Researcher: The target is the Pathogenicity locus protein from Bacillota: MSDLRNVPGIGAKKEQELMEMGYDSLESLKSADPDELYFRACMKESCQLDKCVLYAFRCAVAYANDPDPDPTKYRWWYFCDKDQTKKEGKAK

The starting nanobody, numbered sequentially along its chain, is: QVQLQESGGGLVQAGGSLRLSCAASGIISDDYAMAWYRQTPGKQRERIAIIGSDGVIVYVDSVKGRFTISRDDAKNTMYLQMNSLIPEDTAVYYCNLIQLVGGDLEAFWGRGTQVTVSS

Predicted structure:
């Protein structure tokens, strides 16, 4: 069991998929692109996965890049709005 | 396993309002989100609103300010209040619940309810 399991939304299946992609720790996950992770997961399953999987990968990469993560700020549904909120032009 | 049942769909005039309900039954973890999706013929199903178990809400721009998602924890029921309806809101509306069990995501869907907005 790796430290990837510390991320909300990353269970045994997603941990295995990340390891198969070459990401075996939070340190290694820092450089990952969530869109690429989602694409590769879809290719493995030979279907378009629910977008909640993309949101979980966004959450995981953000968590890995936080030097002192507060788990209560890392819920996968917080990361569903990235495509929509990107155009707000508002900081915080 | 979770079962979802939508209700409240129907025919309404443009400018009118409808309230959709989605009752969830079965074993639901503490760590979940519920969402409303809609689908028109020939298009992919789109998420329009989501509410997390912590009460955080996200809307897509096309419904923001007109639709309100809410949840009654005691009844395990999610609602969608739809105001200022326009013909473009005509669609089948689906309830969705996604939960974390042992760190893995499980997704459940309702059968959908038709909403028709006449001009």
């Amino acid at each position: 069991m790796s430290d990837l399991r510390n991320v909300p939304g990353i269970g045994a299946k997603k941990e295995q998929e990340l390891m198969e992609m070459g990401y075996d720790s939070l340190e290694s996950l820092k450089s990952a692109d969530p869109d690429e992770l989602y694409f590769r997961a879809c290719m493995k399953e030979s279907c378009q996965l629910d977008k909640c999987v993309l949101y979980a990968f966004r959450c995981a990469v953000a968590y890995a890049n936080d030097p002192d993560p507060d788990p209560t700020k890392y819920r996968w549904w917080y990361f569903c709005d990235k495509d929509q909120t990107k155009k707000e032009g508002k900081a915080k | 396993q979770v079962q979802l049942q939508e209700s409240g769909g129907g025919l309404v005039q443009a400018g009118g309002s409808l309230r959709l309900s989605c009752a969830a039954s079965g074993i639901i973890s503490d760590d979940y989100a519920m969402a409303w999706y809609r689908q028109t013929p020939g298009k992919q199903r789109e998420r329009i609103a989501i509410i997390g178990s912590d009460g955080v809400i996200v809307y897509v721009d096309s419904v923001k300010g007109r639709f309100t998602i809410s949840r009654d924890d005691a009844k395990n029921t999610m609602y969608l209040q739809m105001n200022s309806l326009i013909p473009e809101d005509t669609a089948v509306y689906y309830c969705n619940l996604i939960q974390l069990v042992g760190g893995d995501l499980e997704a459940f869907w309702g059968r959908g309810t038709q909403v028709t907005v006449s001009s």

Modeller: All structures and binding effects here are model predictions, so experiments might show something different.

Researcher: What does D104L in the binder's CDR3 do?

Modeller: Computed binding goes down sharply. D104 hydrogen-bonds to the backbone of target K13, which a leucine side chain cannot do. The variant has no reliable pose, so the lost bond is only a likely explanation.

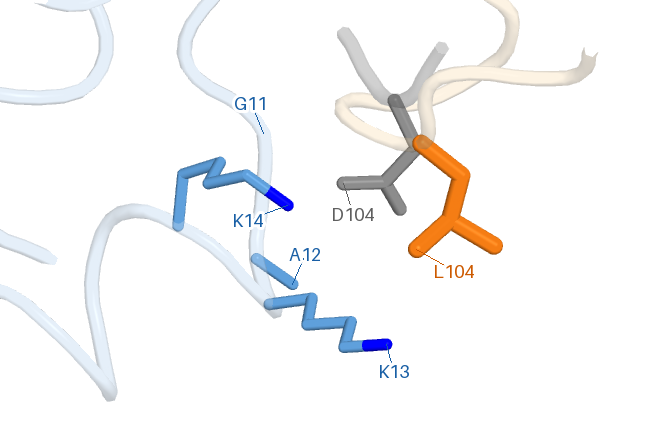
D104L is overlaid on the baseline pose by target G11 to K14, with the old side chain gray, the new one orange and target residues blue. Throughout, dashed lines are the polar contacts of just the one model drawn; the discussion ignores those that don't recur across predictions.

Researcher: What about G52F/L105V, in CDR2 and CDR3?

Modeller: The predicted effect is strongly negative. Binder G52 grazes target W77, while L105 rests against target C52 and W76. No dependable pose emerges afterward. Phenylalanine may crowd the interface, or the shorter valine may lose packing, but the pair cannot separate these possibilities.

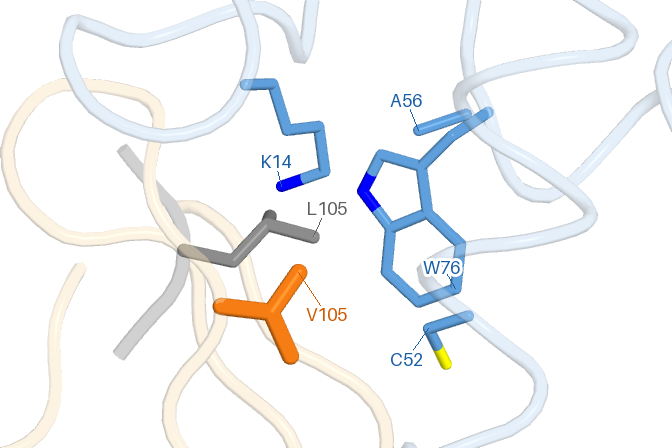
L105V is shown with target K14, C52, A56 and W76.

Researcher: And A33I/G102Q?

Modeller: It scores below the baseline. A33 in CDR1 lies against target W76 and W77, whereas G102 in CDR3 makes no lasting contact. The variant cannot be placed with confidence. Isoleucine may be too bulky beside the tryptophans, though losing a flexible glycine could also matter.

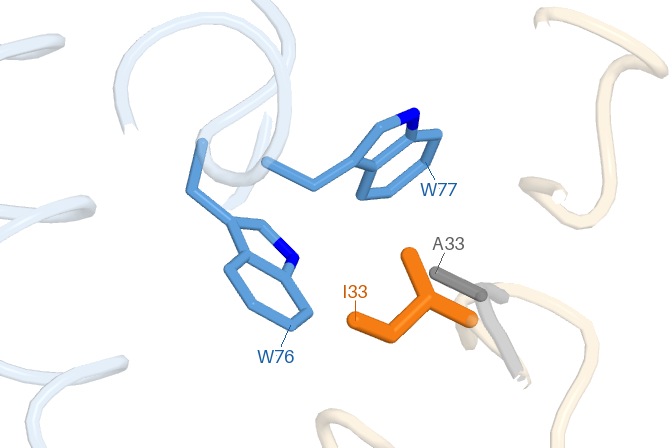
A33I appears beside target W76 and W77.

Researcher: How does G52W fare on its own?

Modeller: It is expected to be a much weaker binder. Glycine's light touch on target W77 gives way to an uncertain pose. Together with the phenylalanine variant, this suggests that binder position 52 has no room for an aromatic ring.

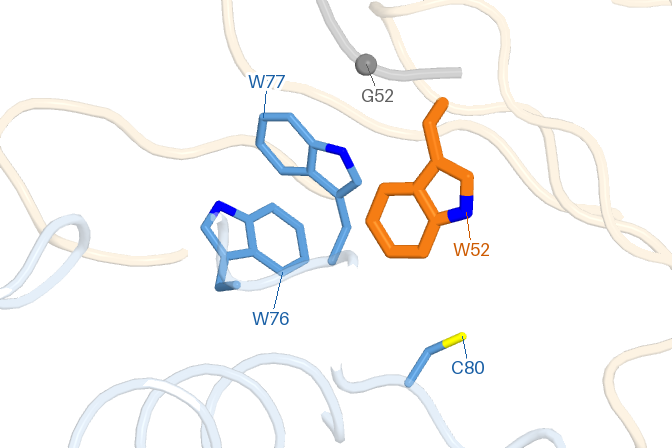
G52W is shown with target W76, W77 and C80.

Researcher: What happens with Y32N/G103D?

Modeller: Computed binding goes up, and this becomes the baseline. In CDR1, Y32 only brushes target W77, and N32 brushes both W76 and W77. In CDR3, G103 makes a backbone hydrogen bond with target G11; D103 instead bonds backbone to backbone with target A12 and K13 and leans on A12.

Binder D104 also gains salt bridges to target K13 and K14, although binder I50 loses its packing against target W76. A more acidic loop plausibly suits this lysine-rich helix start, but neither replacement is isolated.

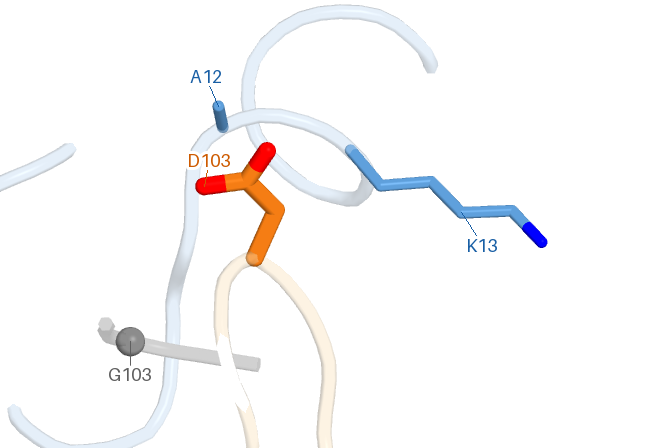
G103D is shown by target A12 and K13, with the old binder overlaid on the new pose.

Researcher: From there, what does N32D/V56E do?

Modeller: The pair is computed to be unfavorable. Binder residue 32 keeps a faint contact with target W77 but no longer reaches W76. In CDR2, E56 lies against target Y78 as valine does. These contacts explain little, though placing charges beside aromatic rings may carry a cost in shedding water.

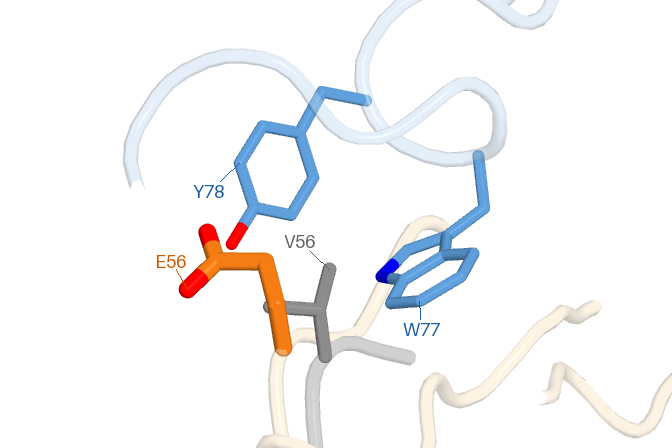
V56E appears next to target W77 and Y78.

Researcher: And V58R, further along CDR2?

Modeller: Computed binding is essentially unchanged, so the baseline keeps valine. In this pose V58 only skims target W77, and arginine skims target Y78 and D81 without forming a salt bridge. Binder I50 loses its packing against target W77.

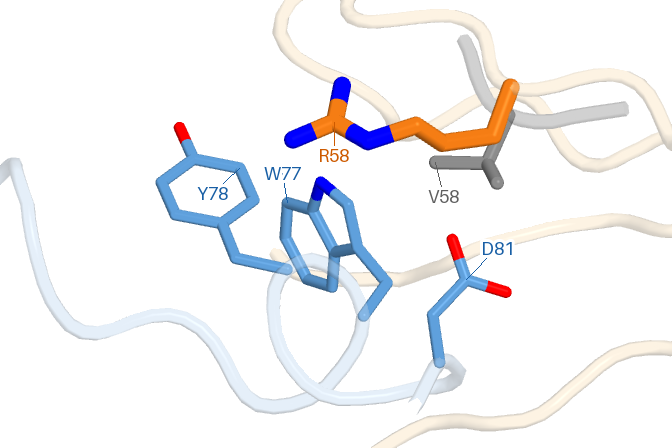
V58R is shown with target W77, Y78 and D81.

Researcher: What is the effect of I98S in CDR3?

Modeller: It scores far above the baseline and is carried forward. Isoleucine presses against target C52 and W76; serine keeps the C52 contact and hydrogen-bonds to W76. The pose shifts, with binder N96 gaining a hydrogen bond to target D50 and binder L100 settling against target G9 and W76.

In exchange, binder D103 loses its packing on target A12 and its backbone bond to K13, and binder D104 loses its K13 salt bridge. A small polar side chain seems to let the loop seat better overall.

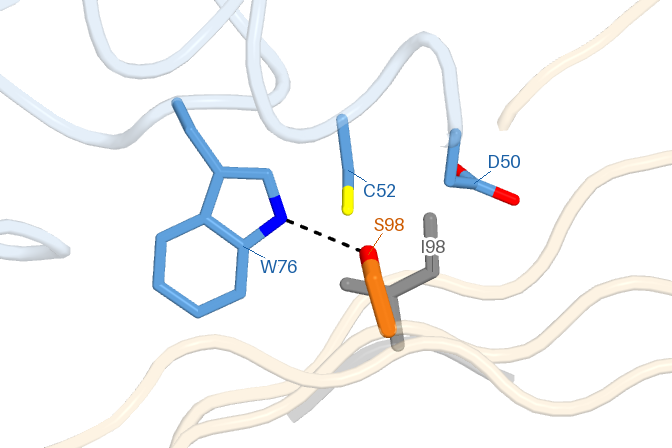
I98S is shown among target D50, C52 and W76.

Researcher: How about N96Y nearby?

Modeller: The predicted effect is neutral, and N96 stays. Tyrosine preserves the hydrogen bond to target D50 and adds packing there. Elsewhere, binder R47 loses its salt bridge to target D81 and binder L100 comes off target W76, while binder V58 meets target K82. The gains and losses may cancel.

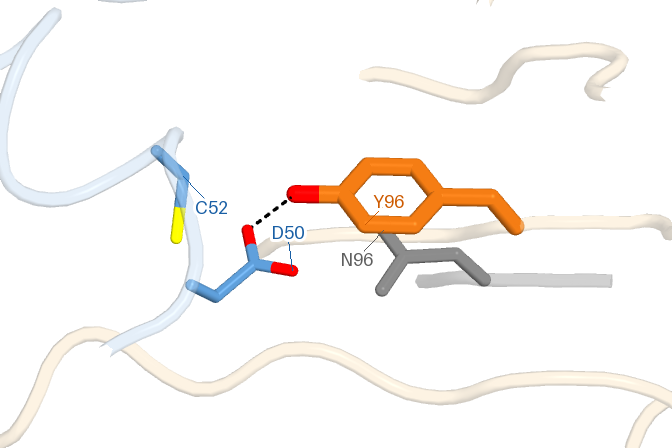
N96Y appears beside target D50 and C52.

Researcher: What does D54E/G102R give?

Modeller: Computed binding goes down a long way. In CDR2, E54 retains aspartate's hydrogen bonds and packing with target W77 and Y78, and binder residue 102 has no persistent contact either way, so the contacts do not explain the drop. The longer glutamate might be strained, or arginine might be unwelcome in a loop facing target lysines.

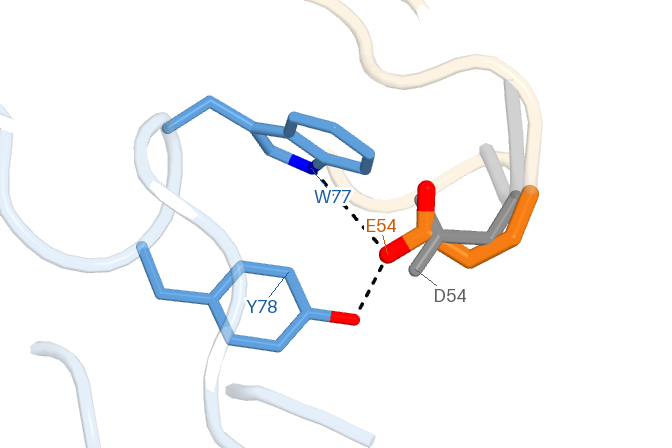
D54E is shown with target W77 and Y78.

Researcher: And G52A/V56I, both in CDR2?

Modeller: This variant is expected to be a weaker binder. A52 sits more firmly against target W77 than glycine does, but I56 trades valine's packing on target Y78 for glancing contacts with W77 and Y78. Binder I50 loses its packing on W77 and binder R47 its bond to the target C80 backbone, despite new hydrogen bonds from CDR3. The added bulk may displace CDR2.

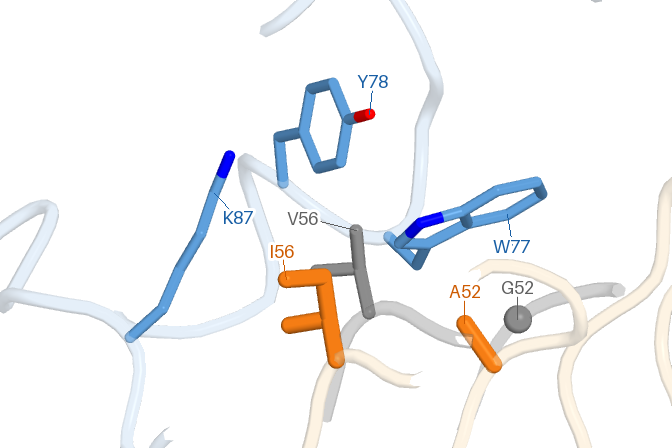
G52A and V56I are shown near target W77, Y78 and K87.

Researcher: How does N32Y/S98A compare?

Modeller: It scores far below the baseline. Binder residue 32 stays in marginal contact with target W76 and W77. A98 fits against target C52 and W76 but lacks the hydroxyl for serine's hydrogen bond. The salt bridge from binder R47 to target D81 disappears, as does binder L100's packing on W76. The missing hydroxyl is a plausible cause, though N32Y may contribute.

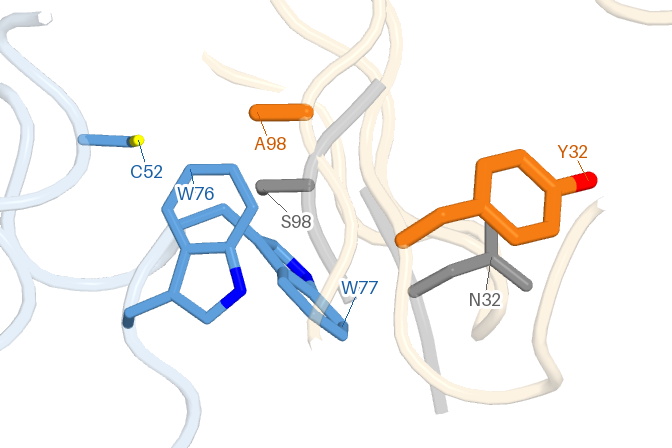
N32Y and S98A appear with target C52, W76 and W77.

Researcher: What about V56L alone?

Modeller: It scores about level with the baseline, which keeps V56. Leucine maintains the contact with target Y78 and also reaches target W77 and K87. Binder K64 gains a salt bridge to target E88, while binder I50 loses its packing on W77. The extra contacts bring no clear predicted benefit.

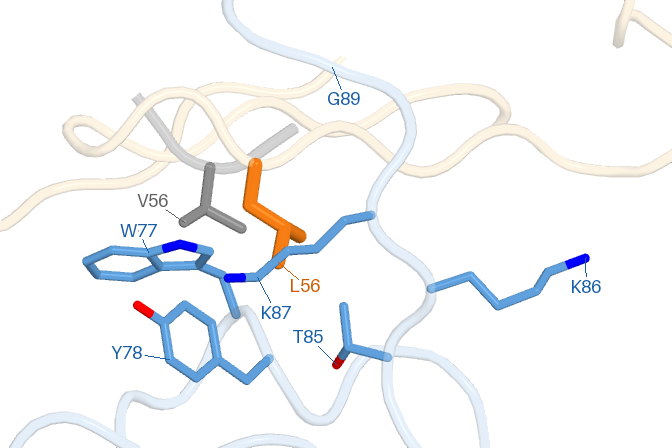
V56L is shown with target residues including W77, Y78 and K87.

Researcher: What does S98G do?

Modeller: The predicted effect is negative. Glycine gives up serine's packing on target C52 and its hydrogen bond to W76, hardly reaching that ring. Binder A33 and I50 gain packing on W76, but L100 loses it, and binder R47 loses its bridge to target D81. This single replacement suggests that serine offers more than small size.

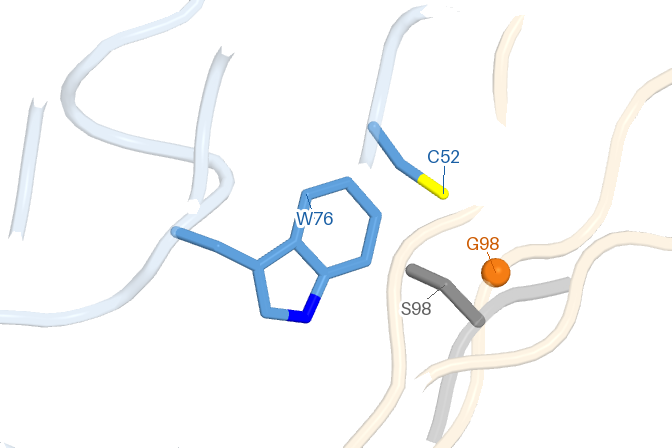
S98G appears beside target C52 and W76.

Researcher: What happens when V58R/L105V are combined?

Modeller: The combination is computed to be favorable and becomes the baseline. V58 by now rests on target C80; arginine keeps that contact and adds a salt bridge to target D81 and a hydrogen bond to the Y78 backbone. V105 retains leucine's contacts with target C52 and W76, adds packing on target K14, and uses its backbone to hydrogen-bond with G9 and K14.

Binder D104 gains bonds to the target backbone at G11 and K14, though binder I50, L100 and D103 each lose some packing. The shorter valine may let CDR3 draw closer. V58R alone is neutral, but on a baseline from before the pose shift, so the credit cannot be divided.

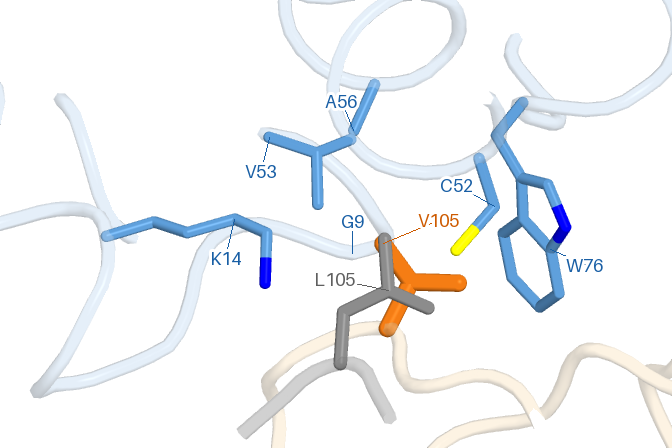
L105V is shown with target residues including G9, K14, C52 and W76.

Researcher: And D103G/V105L?

Modeller: That is expected to be a far weaker binder. In the current pose D103 forms a salt bridge with target R5 and a backbone bond with target G11; glycine keeps only the latter. L105 still lies against target C52 and W76 but loses valine's contacts with G9 and K14, and binder D104 loses its K14 salt bridge. Either reversion, or both, could be responsible.

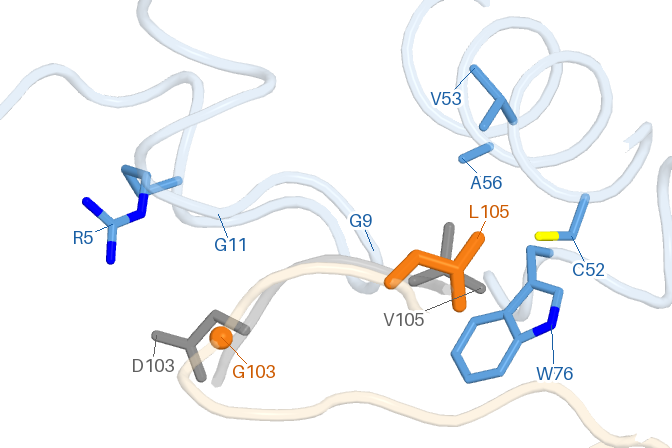
D103G and V105L appear with target residues including R5, G9, G11, C52 and W76.

Researcher: Which design comes out best overall?

Modeller: The one carrying Y32N/V58R/I98S/G103D/L105V, which scores far above the start and has a confidently predicted interface: QVQLQESGGGLVQAGGSLRLSCAASGIISDDNAMAWYRQTPGKQRERIAIIGSDGVIRYVDSVKGRFTISRDDAKNTMYLQMNSLIPEDTAVYYCNLSQLVGDDVEAFWGRGTQVTVSS

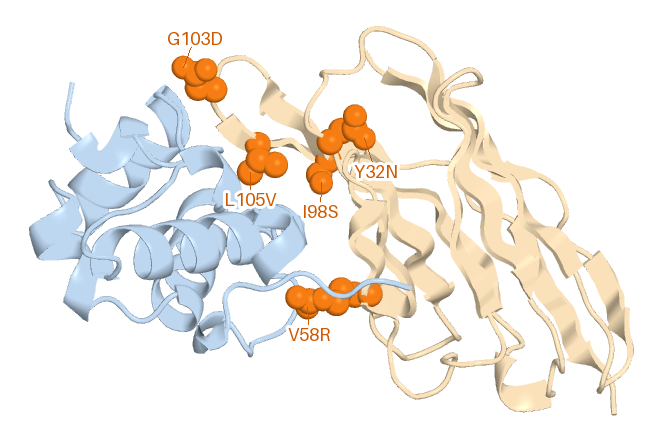
The whole final complex shows the target in pale blue and the binder in pale orange, with side chains that differ from the start as orange spheres.

Researcher: What does this target want from a binder?

Modeller: The predictions favor an acidic CDR3 facing the target's basic patch, with binder D103 paired with target R5 and binder D104 engaging target K14 and the backbone from G11 to K14. Around target C52 and W76, they favor a small hydroxyl-bearing residue at binder position 98, supported by hydrophobic L100 and V105.

Target W77 and Y78 are met by binder D31, a small A33, hydrogen-bonding D54, and valine or leucine at 56. The target's acids take polar partners: binder R47 and R58 for D81, and binder N96 and W109 for D50.

The predictions disfavor tryptophan at binder position 52, leucine at 104, and isoleucine or glycine at 98. Extra bulk at 33, glutamate at 54 or 56, and replacing G102 also look risky, although that evidence comes only from paired replacements.